# Shaping a nanobody against a Paracoccus AsnC family protein

The starting design was a 126-residue nanobody that had no reliable predicted position on its target, an AsnC family protein from Paracoccus. All structures and binding effects here were computed, and none should be taken as an experimental result.

Target sequence: MRPVFVQFRCVPGQTYAVADAIYEREIVSELYSTSGDYDLMAKVYIPEDEDVGHYLSENLFGIDGIMRTLTTMTFKAF

Starting nanobody: DVQLVESGGGLVQAGGSLRVSCAASGRLSKYAAMGWFRQAPGKEREFVAAITSRRGRTYYADSVKGRFTISRDSAKNTVYLQMNSLKPEDTAVYYCAANDRGFIGSFFEADRVDYWGQGTQVTVSS

A model of the two together, with the target as the first chain:
């Protein structure tokens, strides 16, 4: 399984609801509220045989209250 | 309190199959994830498989993917590990594991498991 990091900008006042919905999808190992341009940061595990963009779109990006996302791919853990 | 009781271990010939079971106290929906670890003599416990509570997503270690299948029966509060095409390298004590919270990635690490069963021995002879 490959970790991918996704940051979420949420509709004001909806960050908790978005976080609960993300968590319920059962693909996230860590989820944090953050300061700055984004409201949430998730570490998402993606099965080796899945397309990252398709997997995230099917499981996360349809959640109501998300305004925009930033996905950071990873290649090597040190 | 949380009770996890494994059963179904035993001796099996290489290439054979075995199913181990884990009966949980209370409802399976209480746990965010349940699964299996194994420990061979002189080695650390290693992740084998997990199944999540709400969506039933399954996760497998690379070494068992395609050969092992994790499943559950919510009516019996039981999680199963069907082990096919067994190899001598699969010989280990198999431990049922459960977490209260949905840290799916964290469940892959033995140090982050909330509850353990007592283990059941699986021995694969050549």
């Amino acid at each position: 399984m490959r970790p991918v990091f996704v940051q979420f900008r949420c509709v004001p006042g909806q960050t908790y609801a978005v976080a609960d919905a993300i968590y319920e999808r059962e693909i996230v190992s860590e989820l944090y509220s953050t300061s700055g341009d984004y409201d949430l940061m998730a570490k998402v595990y993606i099965p080796e045989d899945e397309d990252v963009g398709h997997y995230l779109s099917e499981n996360l990006f349809g959640i109501d209250g998300i305004m925009r996302t930033l996905t950071t791919m990873t290649f090597k853990a040190f | 309190d949380v009770q996890l009781v494994e059963s179904g271990g035993g001796l099996v010939q290489a290439g054979g199959s075995l199913r181990v079971s884990c009966a949980a106290s209370g409802r399976l929906s209480k746990y965010a994830a349940m699964g299996w670890f194994r420990q061979a003599p002189g080695k650390e416990r290693e992740f084998v498989a997990a199944i999540t509570s709400r969506r039933g997503r399954t996760y497998y270690a690379d070494s068992v993917k395609g050969r092992f299948t994790i499943s559950r029966d919510s009516a019996k509060n039981t999680v199963y590990l069907q082990m096919n095409s067994l190899k001598p390298e699969d010989t280990a004590v198999y431990y049922c594991a459960a977490n209260d919270r949905g840290f799916i990635g964290s469940f892959f690490e033995a140090d982050r498991v909330d509850y353990w069963g007592q283990g059941t021995q699986v021995t694969v002879s050549s």

Residues are numbered sequentially along each chain, not by an antibody scheme, and belong to the nanobody unless marked as the target's. Each trial was compared with the parent, the best design up to that point.

## The CDR loops and the target's strands

Trial 1 made A32N in CDR1, Y59W in CDR2 and G105L in CDR3, none of which had defined contacts yet. Predicted affinity rose, and this became the parent. Trp59 lay against target Met1, Tyr45 and Pro47, and Leu105 against target Ile27, Ser29 and Tyr45, while Asn32 made no lasting contact. The added nonpolar surface probably helped seat the nanobody.

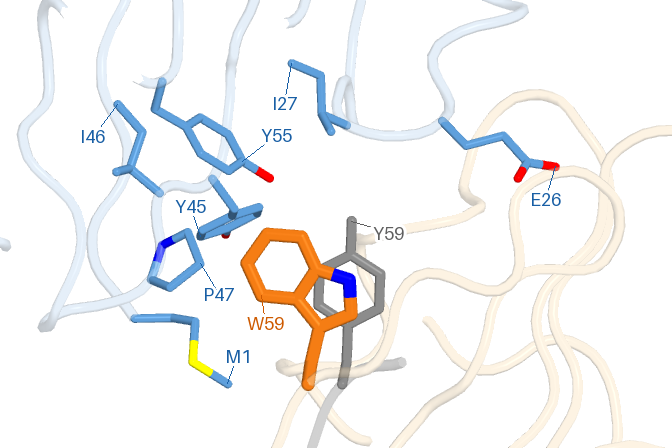
Y59W near target Met1, Tyr45 and Pro47, with the old side chain gray, the new one orange and target residues blue. Dashes in these pictures mark polar contacts in a single prediction; some don't hold up in repeat predictions, and the text doesn't count them.

Trial 2 combined R54F, R101S and L105Y. Arg54 had a backbone hydrogen bond to target Glu26, Arg101 grazed target Tyr23, and Leu105 covered the strand patch just described. Predicted affinity fell, and no clear pose remained. Removing two arginines beside an acidic surface may have contributed.

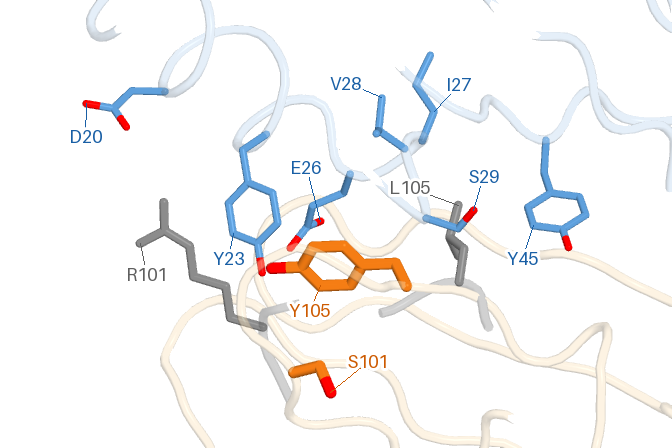
L105Y and R101S with target Asp20, Tyr23, Ile27, Ser29 and Tyr45.

In trial 3, I104A shortened a residue that brushed target Tyr23, and R112H replaced a salt bridge partner of target Glu30. Predicted affinity rose, and both were kept. His112 had no stable contact, but Ala104 and Leu105 reached target Glu26, and Phe103 gained target Val28 and Leu31. A smaller residue at 104 may have let CDR3 settle closer.

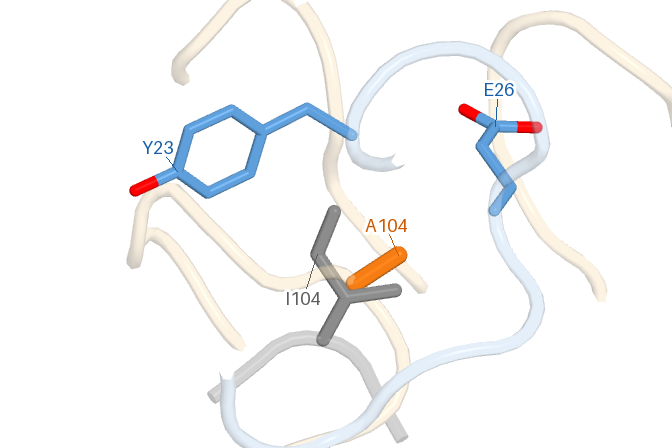
I104A beside target Tyr23 and Glu26.

## Around target Glu26 and Tyr45

Trial 4 brought S53W, N99L and F107N. Of the old residues, only Ser53 engaged the target, hydrogen bonding to its Glu26. Predicted affinity fell sharply and the placement became uncertain. That bond may have mattered in this parent, though no single substitution could be blamed.

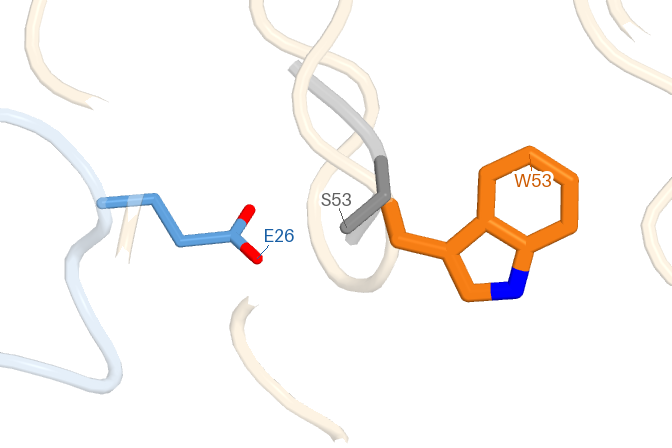
S53W next to target Glu26.

Trial 5 paired A33S with F107N, both at positions without a consistent contact. The result was a fall in predicted affinity. Asn107 hydrogen bonded to target Tyr45 and Arg55 to the backbone of target Glu24, but Tyr31 and Arg55 lost packing on target Glu26, as did Phe103 on target Glu30. Those losses apparently outweighed the new bonds.

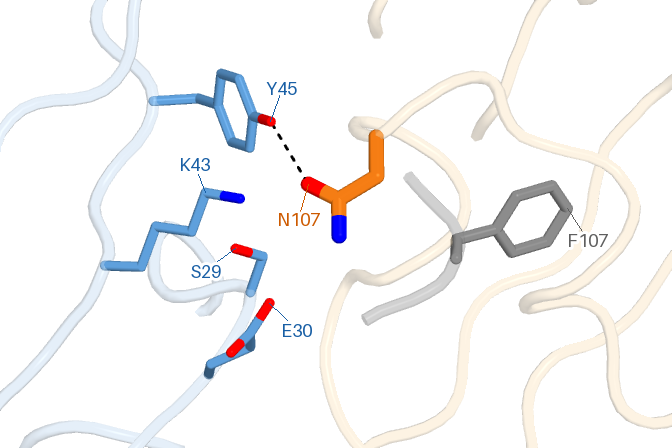
F107N near target Ser29, Glu30, Lys43 and Tyr45, with the old binder overlaid on the new pose.

Trial 6 tested K30P, S53W and F108E. Lys30 had no regular partner, Ser53 bonded to target Glu26, and Phe108 rested on target Met1 and Tyr45. Predicted affinity fell steeply, with no dependable pose. Proline may have distorted CDR1 just as contacts on the other two loops were disturbed.

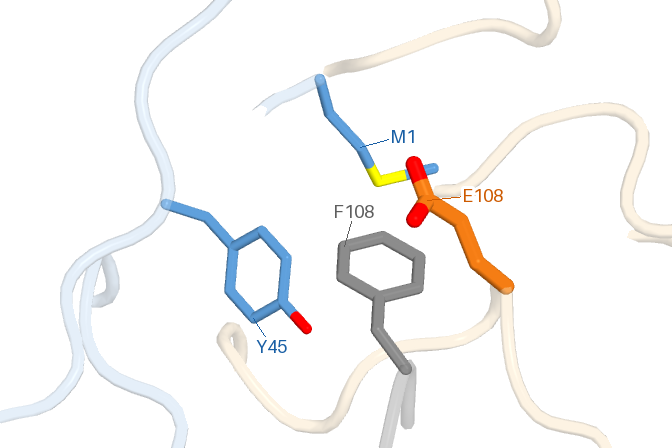
F108E by target Met1 and Tyr45, with the variant overlaid on the parent's pose.

Trial 7 made R57K, F103E and S106G. Arg57 hydrogen bonded to target Asn59 and the backbone of target Arg25, Phe103 spanned target Tyr23 and Val28 through Leu31, and Ser106 skimmed target Val28 and Ser29. A large fall in predicted affinity followed, leaving the pose unresolved. Putting a charge in place of a well-packed ring was a likely cause.

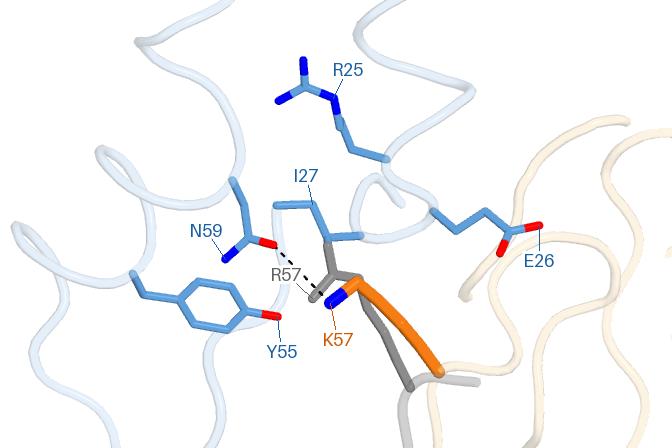
R57K among target Arg25, Glu26, Ile27 and Asn59.

Trial 8 joined N99L, F107N and F108E. Only Phe108 had held a steady contact, with target Met1 and Tyr45. Predicted affinity rose greatly, making this the parent. None of the new residues touched the target consistently. Elsewhere, Arg55 bonded to the backbone of target Glu24, Arg101 packed on target Tyr23 and Phe103 shifted toward target Ile27, while Tyr31 and Phe103 gave up some packing. CDR3 may have rearranged, but the contacts do not explain the size of the gain. Each substitution had previously appeared in a losing combination.

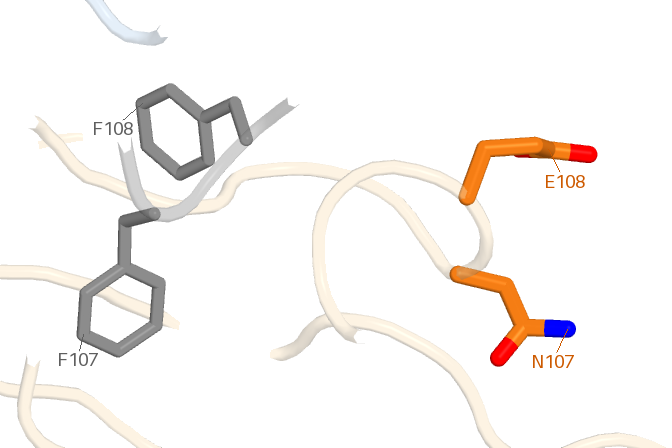
F108E and F107N, with the old binder overlaid on the new pose and no target residue near enough to draw.

## Target Lys43 and the acidic helix

Trial 9 introduced N32A, R101N and E109R. Asn32 lightly touched target Tyr23 and Glu26, and Arg101 formed a salt bridge with target Asp20. Glu109 paired with target Lys43 and hydrogen bonded to target Ser29 and Tyr45. Predicted affinity fell heavily, and the model could not place the nanobody with confidence. Breaking both salt bridges and pointing arginine at lysine probably hurt.

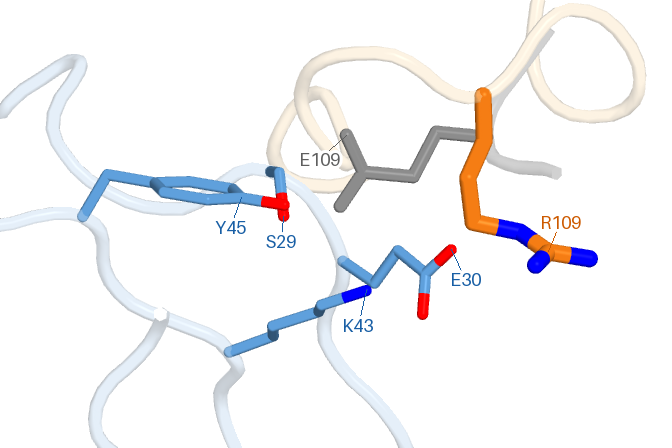
E109R near target Ser29, Glu30, Lys43 and Tyr45, with the variant overlaid on the parent's pose.

Trial 10 took E109R together with S53D and R57S. Glu109 held target Lys43, Ser53 just reached target Glu26, and Arg57 bonded to target Asn59 and the backbone of target Arg25 and Glu26. Predicted affinity fell a long way, again without a settled pose. Both new charges would face like charges, and serine is probably too short to replace arginine's bonds.

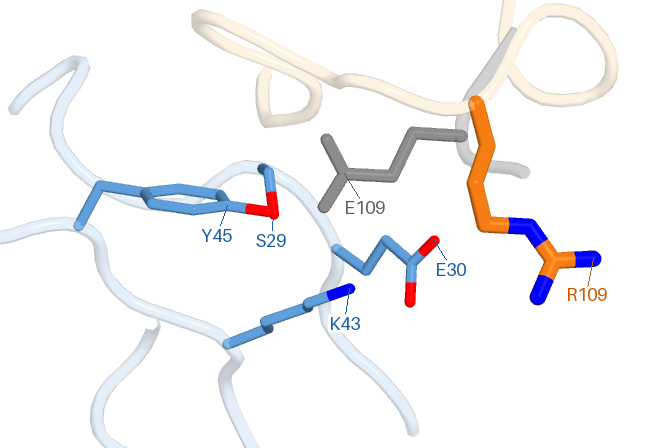
E109R facing target Lys43 and Tyr45, with the variant superimposed on the parent's pose.

Trial 11 comprised A33S, S53W and D114N. Ser53 grazed target Glu26, and the other two had no steady partner. Predicted affinity rose, and all three were carried forward. Trp53 also only grazed target Glu26, and Ser33 and Asn114 stayed uninvolved, but Tyr31 gained packing and a hydrogen bond with target Asp20. The benefit therefore seemed indirect. Unlike in trials 4 and 6, Ser53 had no hydrogen bond to lose, which may be why tryptophan was tolerated.

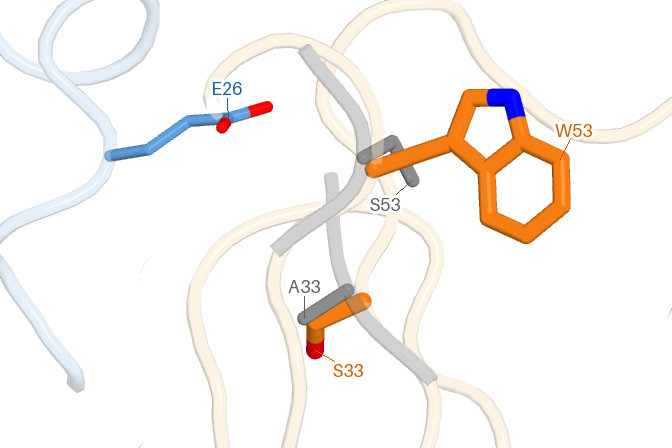
S53W and A33S, with target Glu26.

Trial 12 made Y31R, R55M and W59R. Tyr31 lay along target Asp20, Tyr23 and Glu24, Arg55 had a salt bridge to target Glu24, and Trp59 covered target Tyr45, Ile46 and Pro47. Predicted affinity fell sharply. Arg31 formed salt bridges with target Asp20 and Glu24, and Arg59 hydrogen bonded to target Tyr55 and the backbone of target Tyr45. However, Met55 lacked the old salt bridge, and Phe103 slipped off target Ile27 and Val28. New polar contacts apparently could not repay the lost aromatic packing.

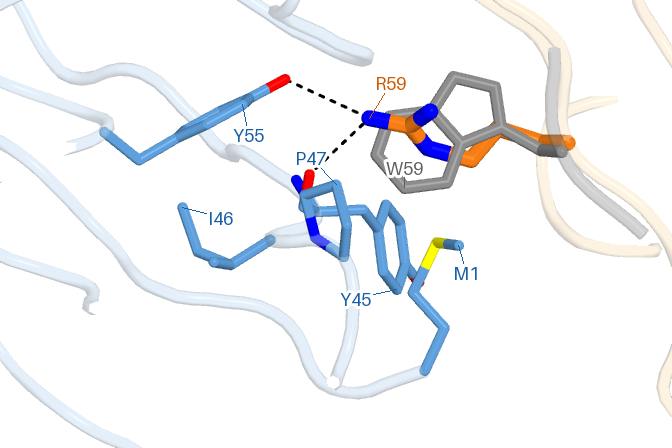
W59R among target Met1, Tyr45, Ile46, Pro47 and Tyr55.

In trial 13, Y31K, G102Q and H112F replaced the tyrosine bonded to target Asp20, a glycine skimming target Tyr23, Val28 and Ser29, and a histidine now hydrogen bonded to target Glu30. Predicted affinity fell far, and no convincing pose emerged. Phenylalanine cannot make histidine's bond, and glutamine may have crowded the glycine's site.

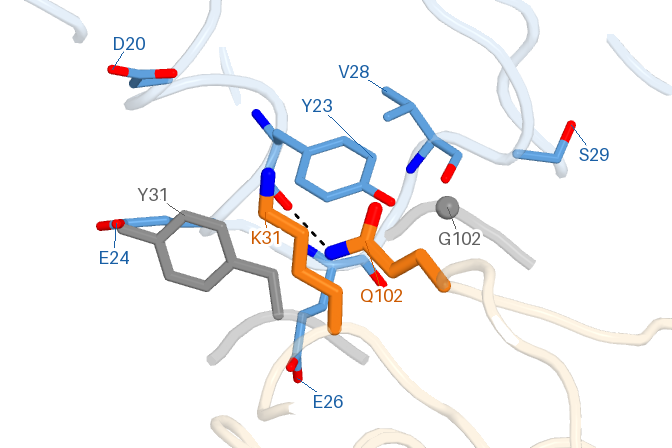
G102Q and Y31K near target Asp20, Tyr23, Glu24, Val28 and Ser29.

## Target residues 23 to 29

Trial 14 combined R55N, R57W and F103L. The arginines gripped target Glu24 through Ile27, while Phe103 packed on target Ile27 through Ser29 and Tyr45, with a backbone hydrogen bond to target Ser29. There was a large fall in predicted affinity, and the binding position became unclear. The loss of both arginines' long, bond-donating side chains was a plausible cause.

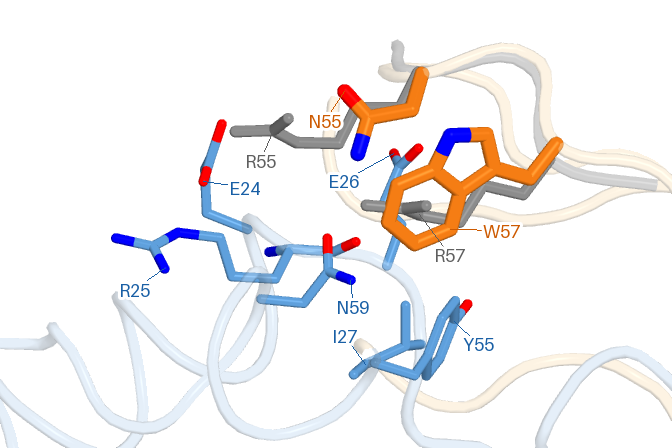
R57W and R55N along target Glu24 to Ile27, with the variant overlaid on the parent's pose.

Trial 15 paired G56T with R57E. Gly56 was in slight contact with target Glu26, and Arg57 bonded to target Asn59 and the backbone of target Arg25. Predicted affinity fell steeply. Thr56 kept the slight contact, but Glu57 only brushed target Tyr55, and Arg55 lost its bonds to target Glu24. Glutamate cannot donate arginine's hydrogen bonds and was probably repelled by target Glu26, although threonine may also have strained the turn.

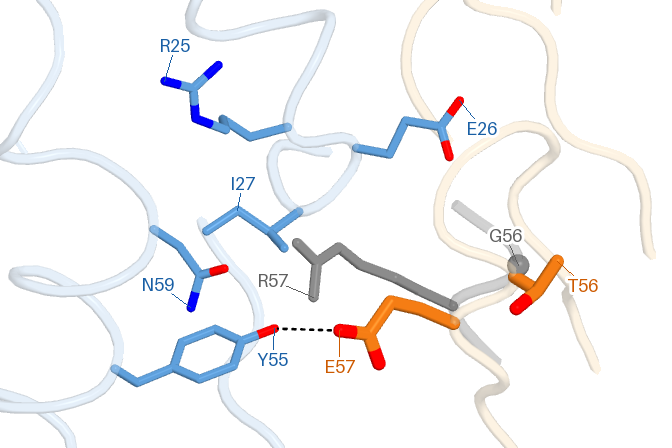
R57E and G56T near target Arg25, Glu26, Ile27, Tyr55 and Asn59.

Trial 16 changed a run of CDR3 with R101H, G102N and F103P. Arg101 rested on target Tyr23, Gly102 skirted it, and Phe103 lay along the target's Ile27 to Ser29 strand. Predicted affinity fell heavily, with no trustworthy pose. Proline lacks both the aromatic ring and a backbone NH, so it probably disrupted the pairing with that strand.

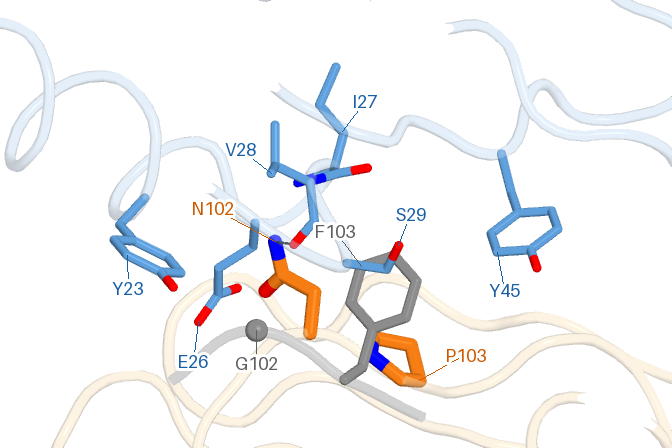
F103P and G102N by target Tyr23, Ile27, Val28, Ser29 and Tyr45.

Trial 17 tested Y31F, T52W and R54E. Tyr31 hydrogen bonded to target Asp20, while Thr52 and the backbone of Arg54 bonded to target Glu26. Predicted affinity fell markedly, and the pose was lost. Removing two hydroxyls and adding bulk and negative charge beside target Glu26 could each have contributed.

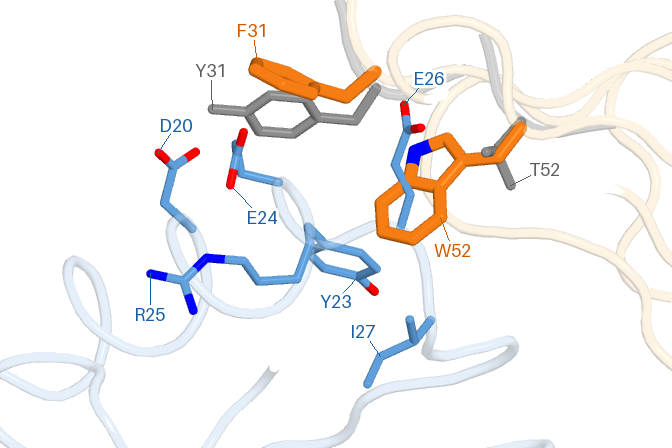
Y31F and T52W near target Asp20, Tyr23, Glu24 and Glu26, with the variant overlaid on the parent's pose.

Trial 18 made R55Y, R57Y and L105Y. The arginines bonded to target Glu24, Arg25 and Asn59, and Leu105 now sat on target Met1 and Tyr45. Predicted affinity fell by a wide margin. The tyrosines kept the packing, but those arginine bonds vanished and Tyr31 left target Asp20 and Tyr23, though Arg101 gained a salt bridge to target Asp20. Packing alone seemed insufficient at 55 and 57.

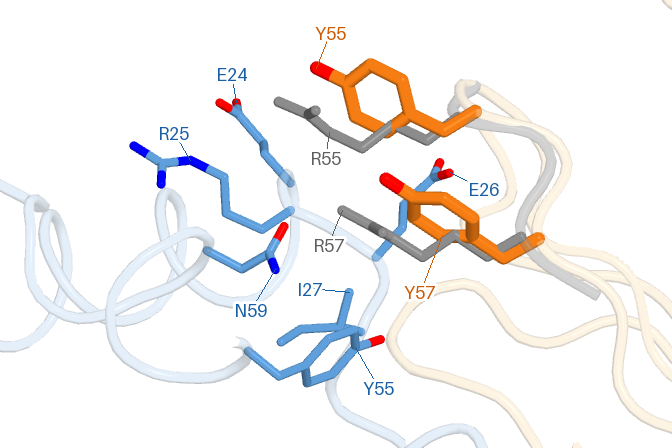
R55Y and R57Y beside target Glu24, Arg25, Glu26, Ile27 and Asn59.

## What the target wants

The best design came from trial 11 and carried A32N, A33S, S53W, Y59W, N99L, I104A, G105L, F107N, F108E, R112H and D114N. Its interface was confidently modelled, and its predicted affinity was far above that of the start.

Final nanobody: DVQLVESGGGLVQAGGSLRVSCAASGRLSKYNSMGWFRQAPGKEREFVAAITWRRGRTWYADSVKGRFTISRDSAKNTVYLQMNSLKPEDTAVYYCAALDRGFALSNEEADHVNYWGQGTQVTVSS

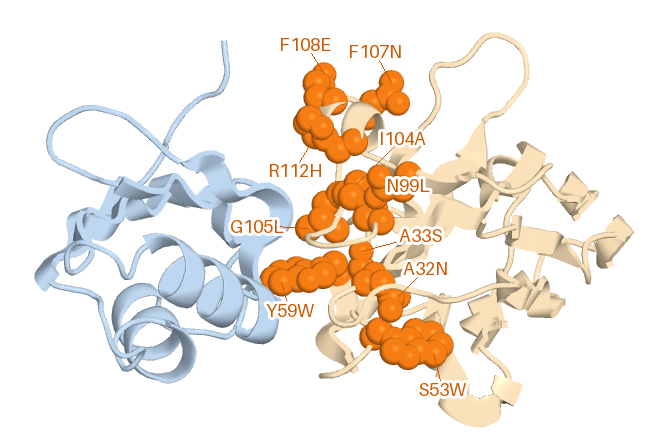
The final complex, with the target pale blue, the nanobody pale orange and side chains that differ from the start as orange spheres.

The predictions favor hydrogen bond donors along the target's acidic stretch: Tyr31 for target Asp20, Thr52 for target Glu26, Arg55 for target Glu24, and Arg57 for target Asn59 and the backbone of target Arg25. They favor aromatic or aliphatic side chains beside it, with Phe103 on the target's Ile27 to Ser29 strand and Trp59 and Leu105 around target Tyr45. At the edges, Glu109 complements target Lys43, His112 bonds to target Glu30, and framework Lys65 pairs with target Glu48.

The models disfavored combinations that put acids near target Glu26, arginine opposite target Lys43, larger residues at Gly102, or replacements at Arg55, Arg57 or Phe103. Because substitutions always came in groups, these preferences remain inferences. Positions with little direct contact, such as 53, 107 and 108, gave different outcomes in different company and are best judged in combination.